Scientist: The target is Immunity protein 50 of a polymorphic toxin system, from Phyllobacterium.

Target sequence: MIDNSQEYFSIKGIEYKGRFELNEIHDDQNGFLVIIEDENKVIYRIEWPEWVLSYRKCDESDRLLLIGELSEKDLLQYVFVECKNSKYIKWISEQKHGIELEDSKHIIISTSNDIIDVICYELPTISIVNGN

Starting nanobody, numbered sequentially: QVQLVESGGRLVQTGGSLRLSCAASGDISSIKAMGWFRQAPGKEREFVAAIRSLLGITYYADSVAGRFTISRDNAKNTVALQMNSLKPEDTAIYYCAALADGVSLPYEMYWGQGTQVTVSS

Here is the predicted structure of the unmutated complex.
């Protein structure tokens, strides 16, 4: 195993903070959509309109390694974190016969009930659903 | 609040075995997972092992897989780390960690004070 340590950063421009719950994940012909809800019941739509390269969803209790690292770096307040030197991206590159994914991003969405990793080329568009 | 108290760290010889214990107290109903991290001199803290509260699913760092075993007494919220076939590279301060529900944050991480493990040649 090559131990090139993964690095984690908040994401400029989408520095949302606080406790959110995951409501829905949609992966269909309209793209990739993650719906999260804050403590005031405000709904956020996190959208990639075409597609993402890969994603995974894990129960938060299965990610002690990640959460421990985020805690050590004082990143637990952020909903969106970027992972540099991503082992997940490296795994995808291996599946593509070693083709480098030079412009790809590893985005982590932290919610109180789930953690979602998304491999993509562009940051998502975030919009608030107006209930009025 | 959750408090974690580790015990069992000491000096052992290469190839030896050691069992660490960690007791949790306070708001233990909020704990979703417990585990162990370690920190060697001049290095960053690294993950060792974890066990989730529900179903008892375990996870191990590659460097310790097959040699270390994490276990949990759910009734007492105590975790143990059985360390076999110890190597000098396992020398570190071992920290118990607990992942809990957050209030204003999605999660809370609690850490113990650490217990020293030293593996001599």
């Amino acid at each position: 195993m090559i131990d090139n340590s993964q690095e984690y950063f908040s994401i400029k421009g989408i520095e949302y903070k606080g406790r959110f719950e995951l409501n829905e994940i949609h992966d269909d012909q309209n793209g990739f959509l993650v719906i999260i809800e804050d403590e005031n019941k405000v709904i956020y739509r996190i959208e990639w309109p075409e597609w993402v390269l890969s994603y995974r969803k894990c129960d938060e209790s299965d990610r002690l390694l990640l959460i421990g690292e985020l805690s050590e770096k004082d990143l637990l307040q952020y909903v969106f974190v970027e992972c540099k030197n991503s082992k997940y991206i490296k795994w995808i590159s291996e599946q593509k016969h070693g083709i480098e994914l030079e412009d790809s991003k590893h985005i982590i969405i932290s919610t109180s009930n789930d953690i979602i990793d998304v491999i993509c080329y562009e940051l998502p568009t975030i919009s608030i659903v107006n209930g009025n | 609040q959750v408090q974690l108290v580790e015990s069992g760290g000491r000096l052992v010889q290469t190839g030896g075995s050691l069992r660490l214990s960690c007791a949790a107290s306070g708001d233990i109903s909020s704990i979703k997972a417990m585990g162990w991290f370690r920190q060697a001199p001049g290095k960053e803290r690294e993950f060792v092992a974890a066990i989730r509260s529900l179903l008892g699913i375990t996870y191990y760092a590659d460097s310790v897989a097959g040699r270390f075993t994490i276990s949990r007494d759910n009734a007492k919220n105590t975790v143990a780390l059985q360390m076999n076939s110890l190597k000098p590279e396992d020398t570190a301060i071992y920290y118990c960690a607990a992942l809990a529900d957050g209030v204003s944050l999605p999660y809370e991480m609690y850490w113990g004070q650490g217990t020293q493990v030293t593996v001599s040649s």

All structures and binding effects here come from computation, not measurement.

The first candidate is L105M, in the binder's CDR3, where Leu105 rests against target Gln77. Is it predicted to bind more strongly, more weakly or the same?

Colleague: About the same. Methionine reaches target Leu76 as well as Gln77, and binder Pro106 meets target Ser110, but the extra contact apparently adds little. We keep the starting design.

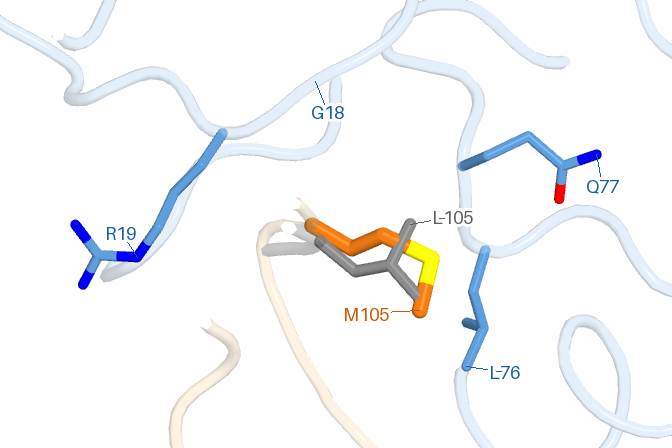
L105M beside target Gly18, Arg19, Leu76 and Gln77, with the old side chain gray, the new one orange and target residues blue. In every panel, a dashed line is a polar contact in that particular model; the text goes by what most predictions agree on, which may be fewer bonds.

Scientist: Binder Leu99, also in CDR3, lies against target Ile67. With L99F, does the modelled hold change?

Colleague: Yes, it is far weaker, with no reliable binding arrangement. A rigid aromatic ring may not fit where leucine does. Leu99 stays.

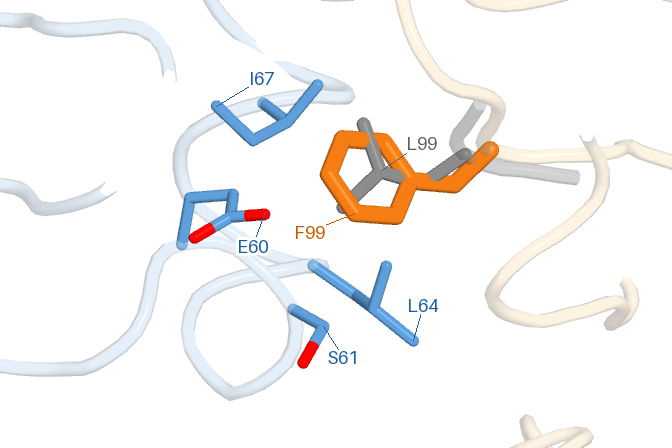
L99F with target Glu60, Ser61, Leu64 and Ile67.

Scientist: Next come G35Y, Y59I, V103A and Y107K together. Binder Gly35 grazes target Leu64, Tyr59 hydrogen-bonds to target Asp62, and Val103 brushes target Arg19. Binder Tyr107 sits among target Glu60, Ile67, Thr111, Ser112 and Ile115, bonding to the Thr111 backbone. Does this cost any predicted binding?

Colleague: Yes, a great deal, and no convincing complex emerges. Crowding at 35 or losing either tyrosine could be responsible, but we can't separate them. None is kept.

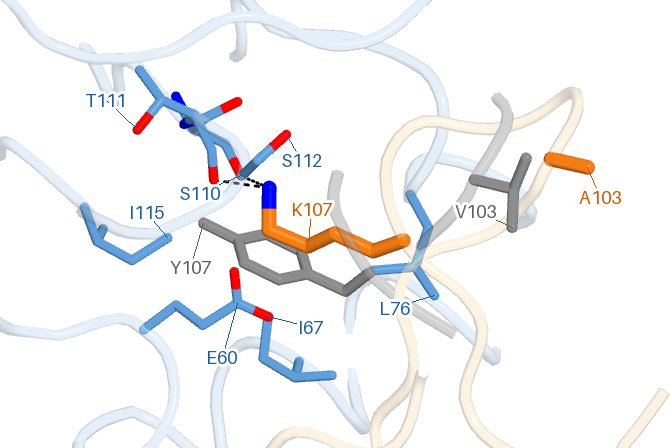
Y107K and V103A, with target Glu60, Ile67, Leu76, Ser110, Thr111, Ser112 and Ile115.

Scientist: Take Y107H alone, replacing that same tyrosine. Is the prediction stronger, weaker or unchanged?

Colleague: Stronger. Histidine still touches target Glu60, Ile67 and Ser112, keeps the Thr111 backbone bond and adds a hydrogen bond to Ser110. A smaller, polar ring probably suits this partly polar pocket. Elsewhere, binder Arg52 loses its salt bridge to target Asp59, and the backbone bond to target Arg19 shifts from binder Ser104 to Leu105. This becomes the best design so far.

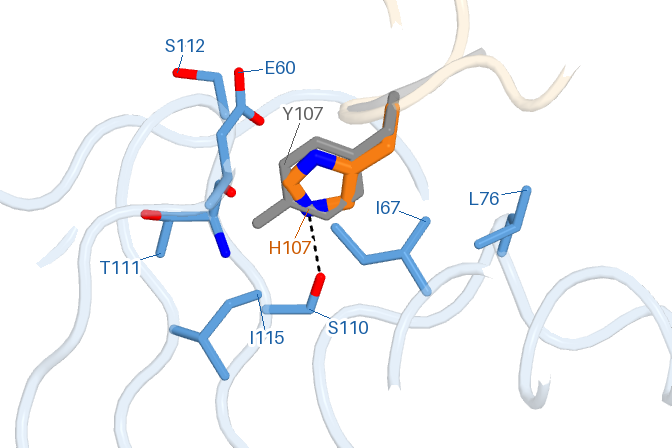
Y107H among target Glu60, Ile67, Leu76, Ser110, Thr111, Ser112 and Ile115.

Scientist: If we swap in G35M, at the CDR1 glycine that grazes target Leu64, is the hold expected to differ?

Colleague: Yes, it falls sharply, and the binder finds no dependable placement. There may be no room for a large side chain, which would also fit the candidate containing G35Y. Glycine stays.

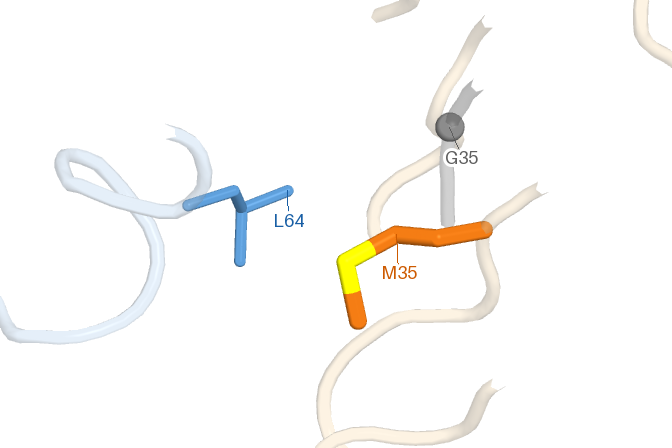
G35M near target Leu64.

Scientist: Now R52G, G102W, V103T and S104I. Binder Arg52, in CDR2, hydrogen-bonds to target Ser61 and forms a salt bridge with Asp62. The binder's Gly102 backbone bonds to target Arg19, while Val103 and Ser104 only skim that area. Is there a predicted cost?

Colleague: Yes, a large one, with no trustworthy complex. Removing the salt bridge and putting tryptophan in the loop are both plausible causes, though neither is isolated. All four are dropped.

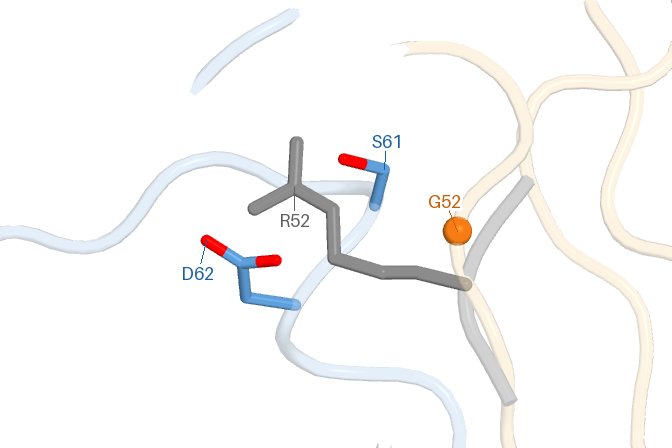
R52G with target Ser61 and Asp62.

Scientist: Binder Ser104 lightly touches target Gly18 and Arg19. Where does the prediction put S104E: stronger, weaker or no change?

Colleague: No real change. Glutamate makes the same faint contacts and forms no salt bridge with Arg19, so a nearby opposite charge seems insufficient. We keep serine.

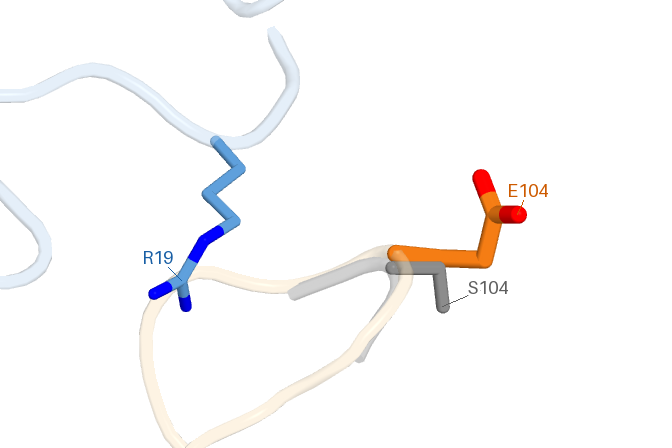
S104E near target Arg19.

Scientist: Binder Gly102 holds target Arg19 through its backbone. Does G102R alter the computed grip?

Colleague: Yes, it loosens. The backbone bond survives and binder Lys32 gains one to the target's Ser112 backbone, but binder Trp111 loses its bond to target Ser71. A long, positive side chain may be unwelcome near Arg19. The replacement is set aside.

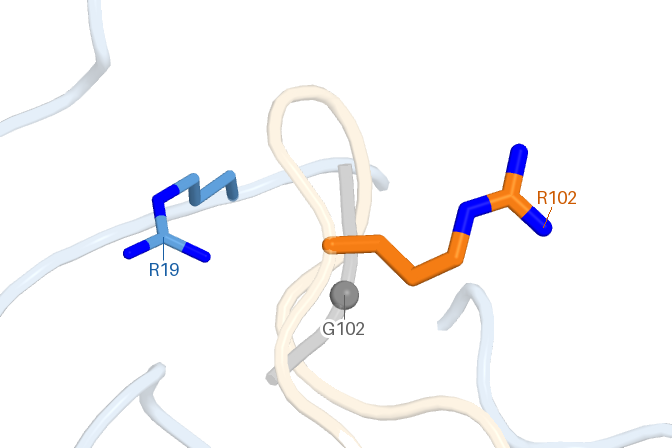
G102R near target Arg19.

Scientist: Binder Met109, in CDR3, spreads over target Leu64, Ile67, Gly68 and Ser71. Does M109I cost us modelled binding?

Colleague: No, it gains. Isoleucine contacts only Ile67, while binder His107 trades target Ser112 for Ile115, and the binder's Leu105 backbone bond to target Arg19 disappears. Contacts alone don't explain the gain; perhaps a compact, branched side chain seats the loop better. This is now the best design so far.

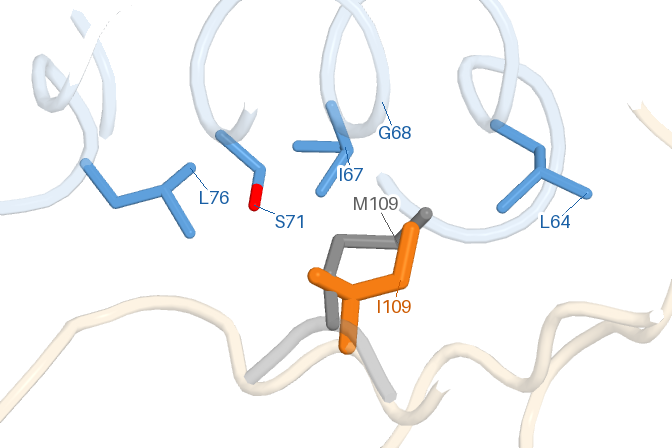
M109I with target Leu64, Ile67, Gly68, Ser71 and Leu76.

Scientist: Binder Ala33, in CDR1, nestles against target Ser61. Is A33T predicted to be stronger, weaker or level?

Colleague: Weaker. Threonine bonds to the Ser61 backbone and touches target Leu64, but binder Arg52 loses its bond to Ser61. The added bulk may disturb a close fit. Alanine stays.

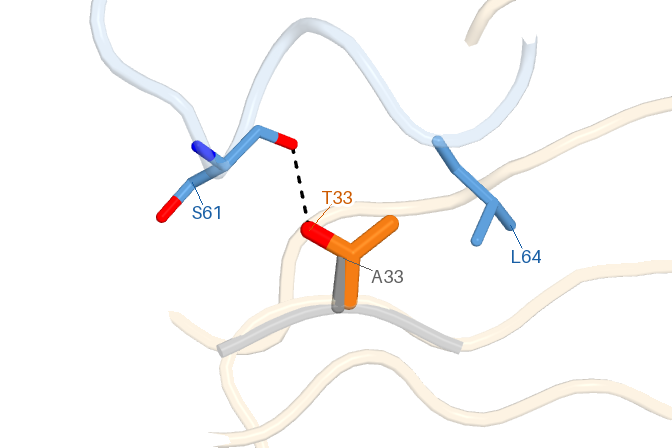
A33T beside target Ser61 and Leu64.

Scientist: Consider R52K, L54S, V103S and L105A. Binder Arg52 engages target Ser61 and Asp62, and Leu54 has no lasting contact. Binder Val103 brushes target Arg19 and Glu39, and Leu105 leans on target Gln77. Does the predicted hold change?

Colleague: Yes, it improves. Lysine keeps the Asp62 salt bridge without the Ser61 hydrogen bond. Both serines remain peripheral, and alanine only skims the target. Binder Tyr59 moves its hydrogen bond from target Asp62 to the Ser61 backbone, Phe47 reaches target Leu64, and Lys32 bonds to the target's Ser112 backbone. Shedding exposed hydrophobic groups may help, but no single replacement can take credit. All four enter the best design so far.

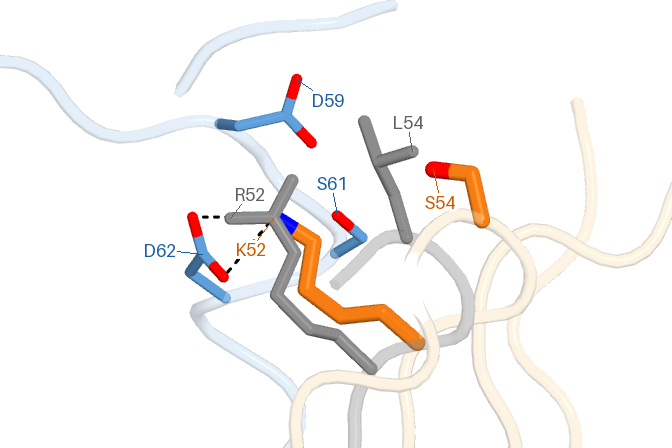
R52K and L54S, with target Asp59, Ser61 and Asp62.

Scientist: Binder Ser103 sits at the fringe of target Arg19 and Glu39. Does S103I carry a computed cost?

Colleague: Yes, predicted binding drops. The faint contacts are unchanged, so they don't explain it. Possibly a hydrophobic group is poorly suited to these charged neighbours. Serine stays.

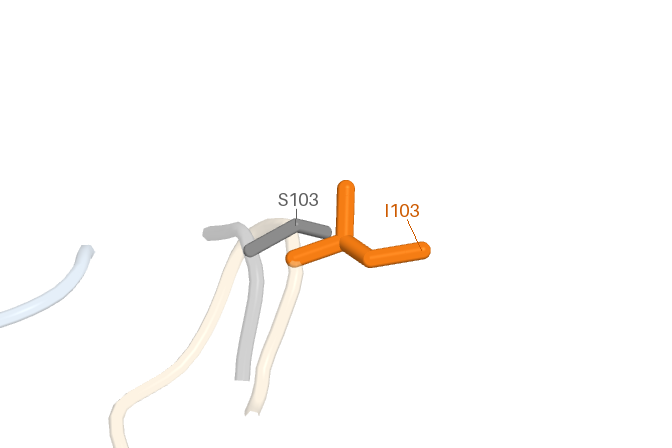
S103I, with no target residue close enough to draw.

Scientist: Back at binder Gly102, with its backbone bond to target Arg19, how is G102S predicted to sort: stronger, weaker or the same?

Colleague: Stronger. The bond remains, and binder His107 now touches target Leu76. Serine may restrain the loop without arginine's bulk or charge. It joins the best design so far.

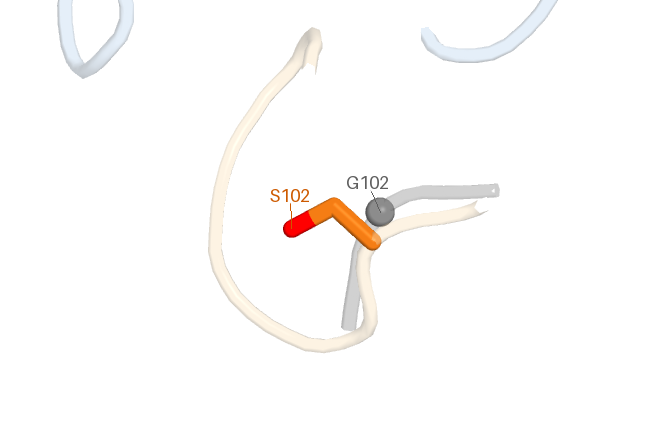
G102S, with no target residue close enough to draw.

Scientist: Binder Ile109 rests on target Ile67. With I109Y, does the modelled binder hold on differently?

Colleague: Yes, much less well. Tyrosine touches target Leu64, Ile67, Gly68 and Ser71, bonds to the Leu64 backbone, and new salt bridges appear elsewhere. Yet binder Lys32, Phe37 and Arg45 lose contacts with target Asn113, Gly68 and Glu72, respectively. The ring may push the binder out of its seat. Isoleucine stays.

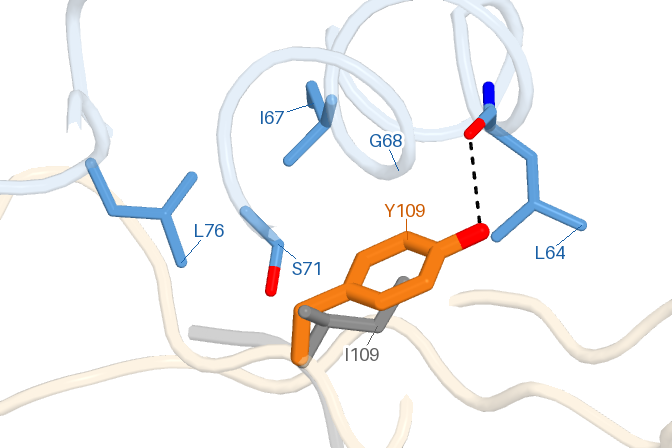
I109Y with target Leu64, Ile67, Gly68, Ser71 and Leu76.

Scientist: Binder Ser54, in CDR2, has no consistent target contact. Does restoring leucine with S54L cost any expected binding?

Colleague: No, it holds about level. Leucine finds no steady partner either, suggesting L54S contributed little to the earlier group's gain. We keep serine.

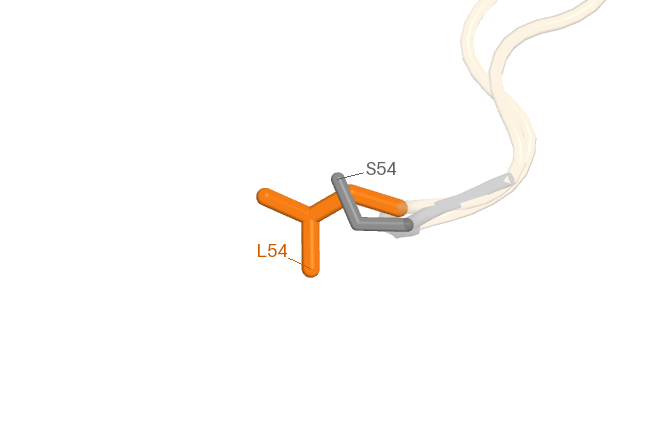
S54L, with no target residue close enough to draw.

Scientist: Which design comes out best overall?

Colleague: The one carrying R52K, L54S, G102S, V103S, L105A, Y107H and M109I. It is predicted to bind far better than the start, with a confidently modelled interface.

Final sequence: QVQLVESGGRLVQTGGSLRLSCAASGDISSIKAMGWFRQAPGKEREFVAAIKSSLGITYYADSVAGRFTISRDNAKNTVALQMNSLKPEDTAIYYCAALADSSSAPHEIYWGQGTQVTVSS

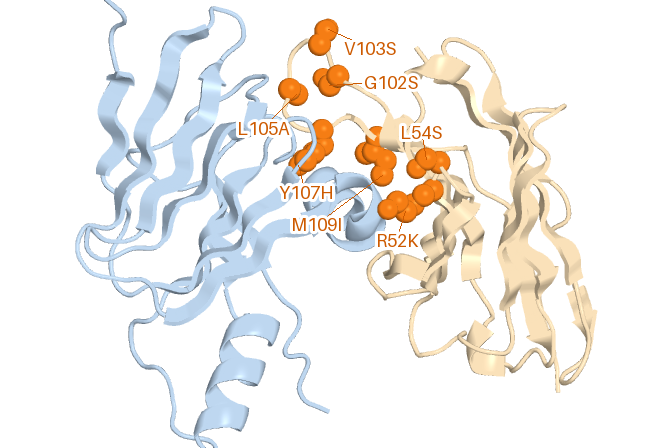
The final complex, with the target pale blue, the binder pale orange and side chains that differ from the start as orange spheres.

Scientist: So what does this target want from a binder?

Colleague: The predictions favor close hydrophobic cover of the target's helical Leu64, Leu65, Ile67 and Gly68, supplied by binder Phe37, Phe47, Ala50, Leu99, Ile109 and Trp111. Around that, binder Lys32, Lys52, Arg45 and Glu44 pair with the opposite charges of target Glu60, Asp62, Glu72 and Lys73, respectively, and binder Tyr59 bonds to the target backbone.

They also favor a small polar ring at binder 107, where histidine ends up bonding to target Glu60 and Ser110, and serines at binder 102 and 103 near target Arg19. Binder 54 and 104 tolerate the alternatives tried. The things to avoid are added bulk at binder 33 and 35, aromatic rings at 99 and 109, arginine at 102 and isoleucine at 103. In these predictions, a side chain that fits often does better than one that touches more.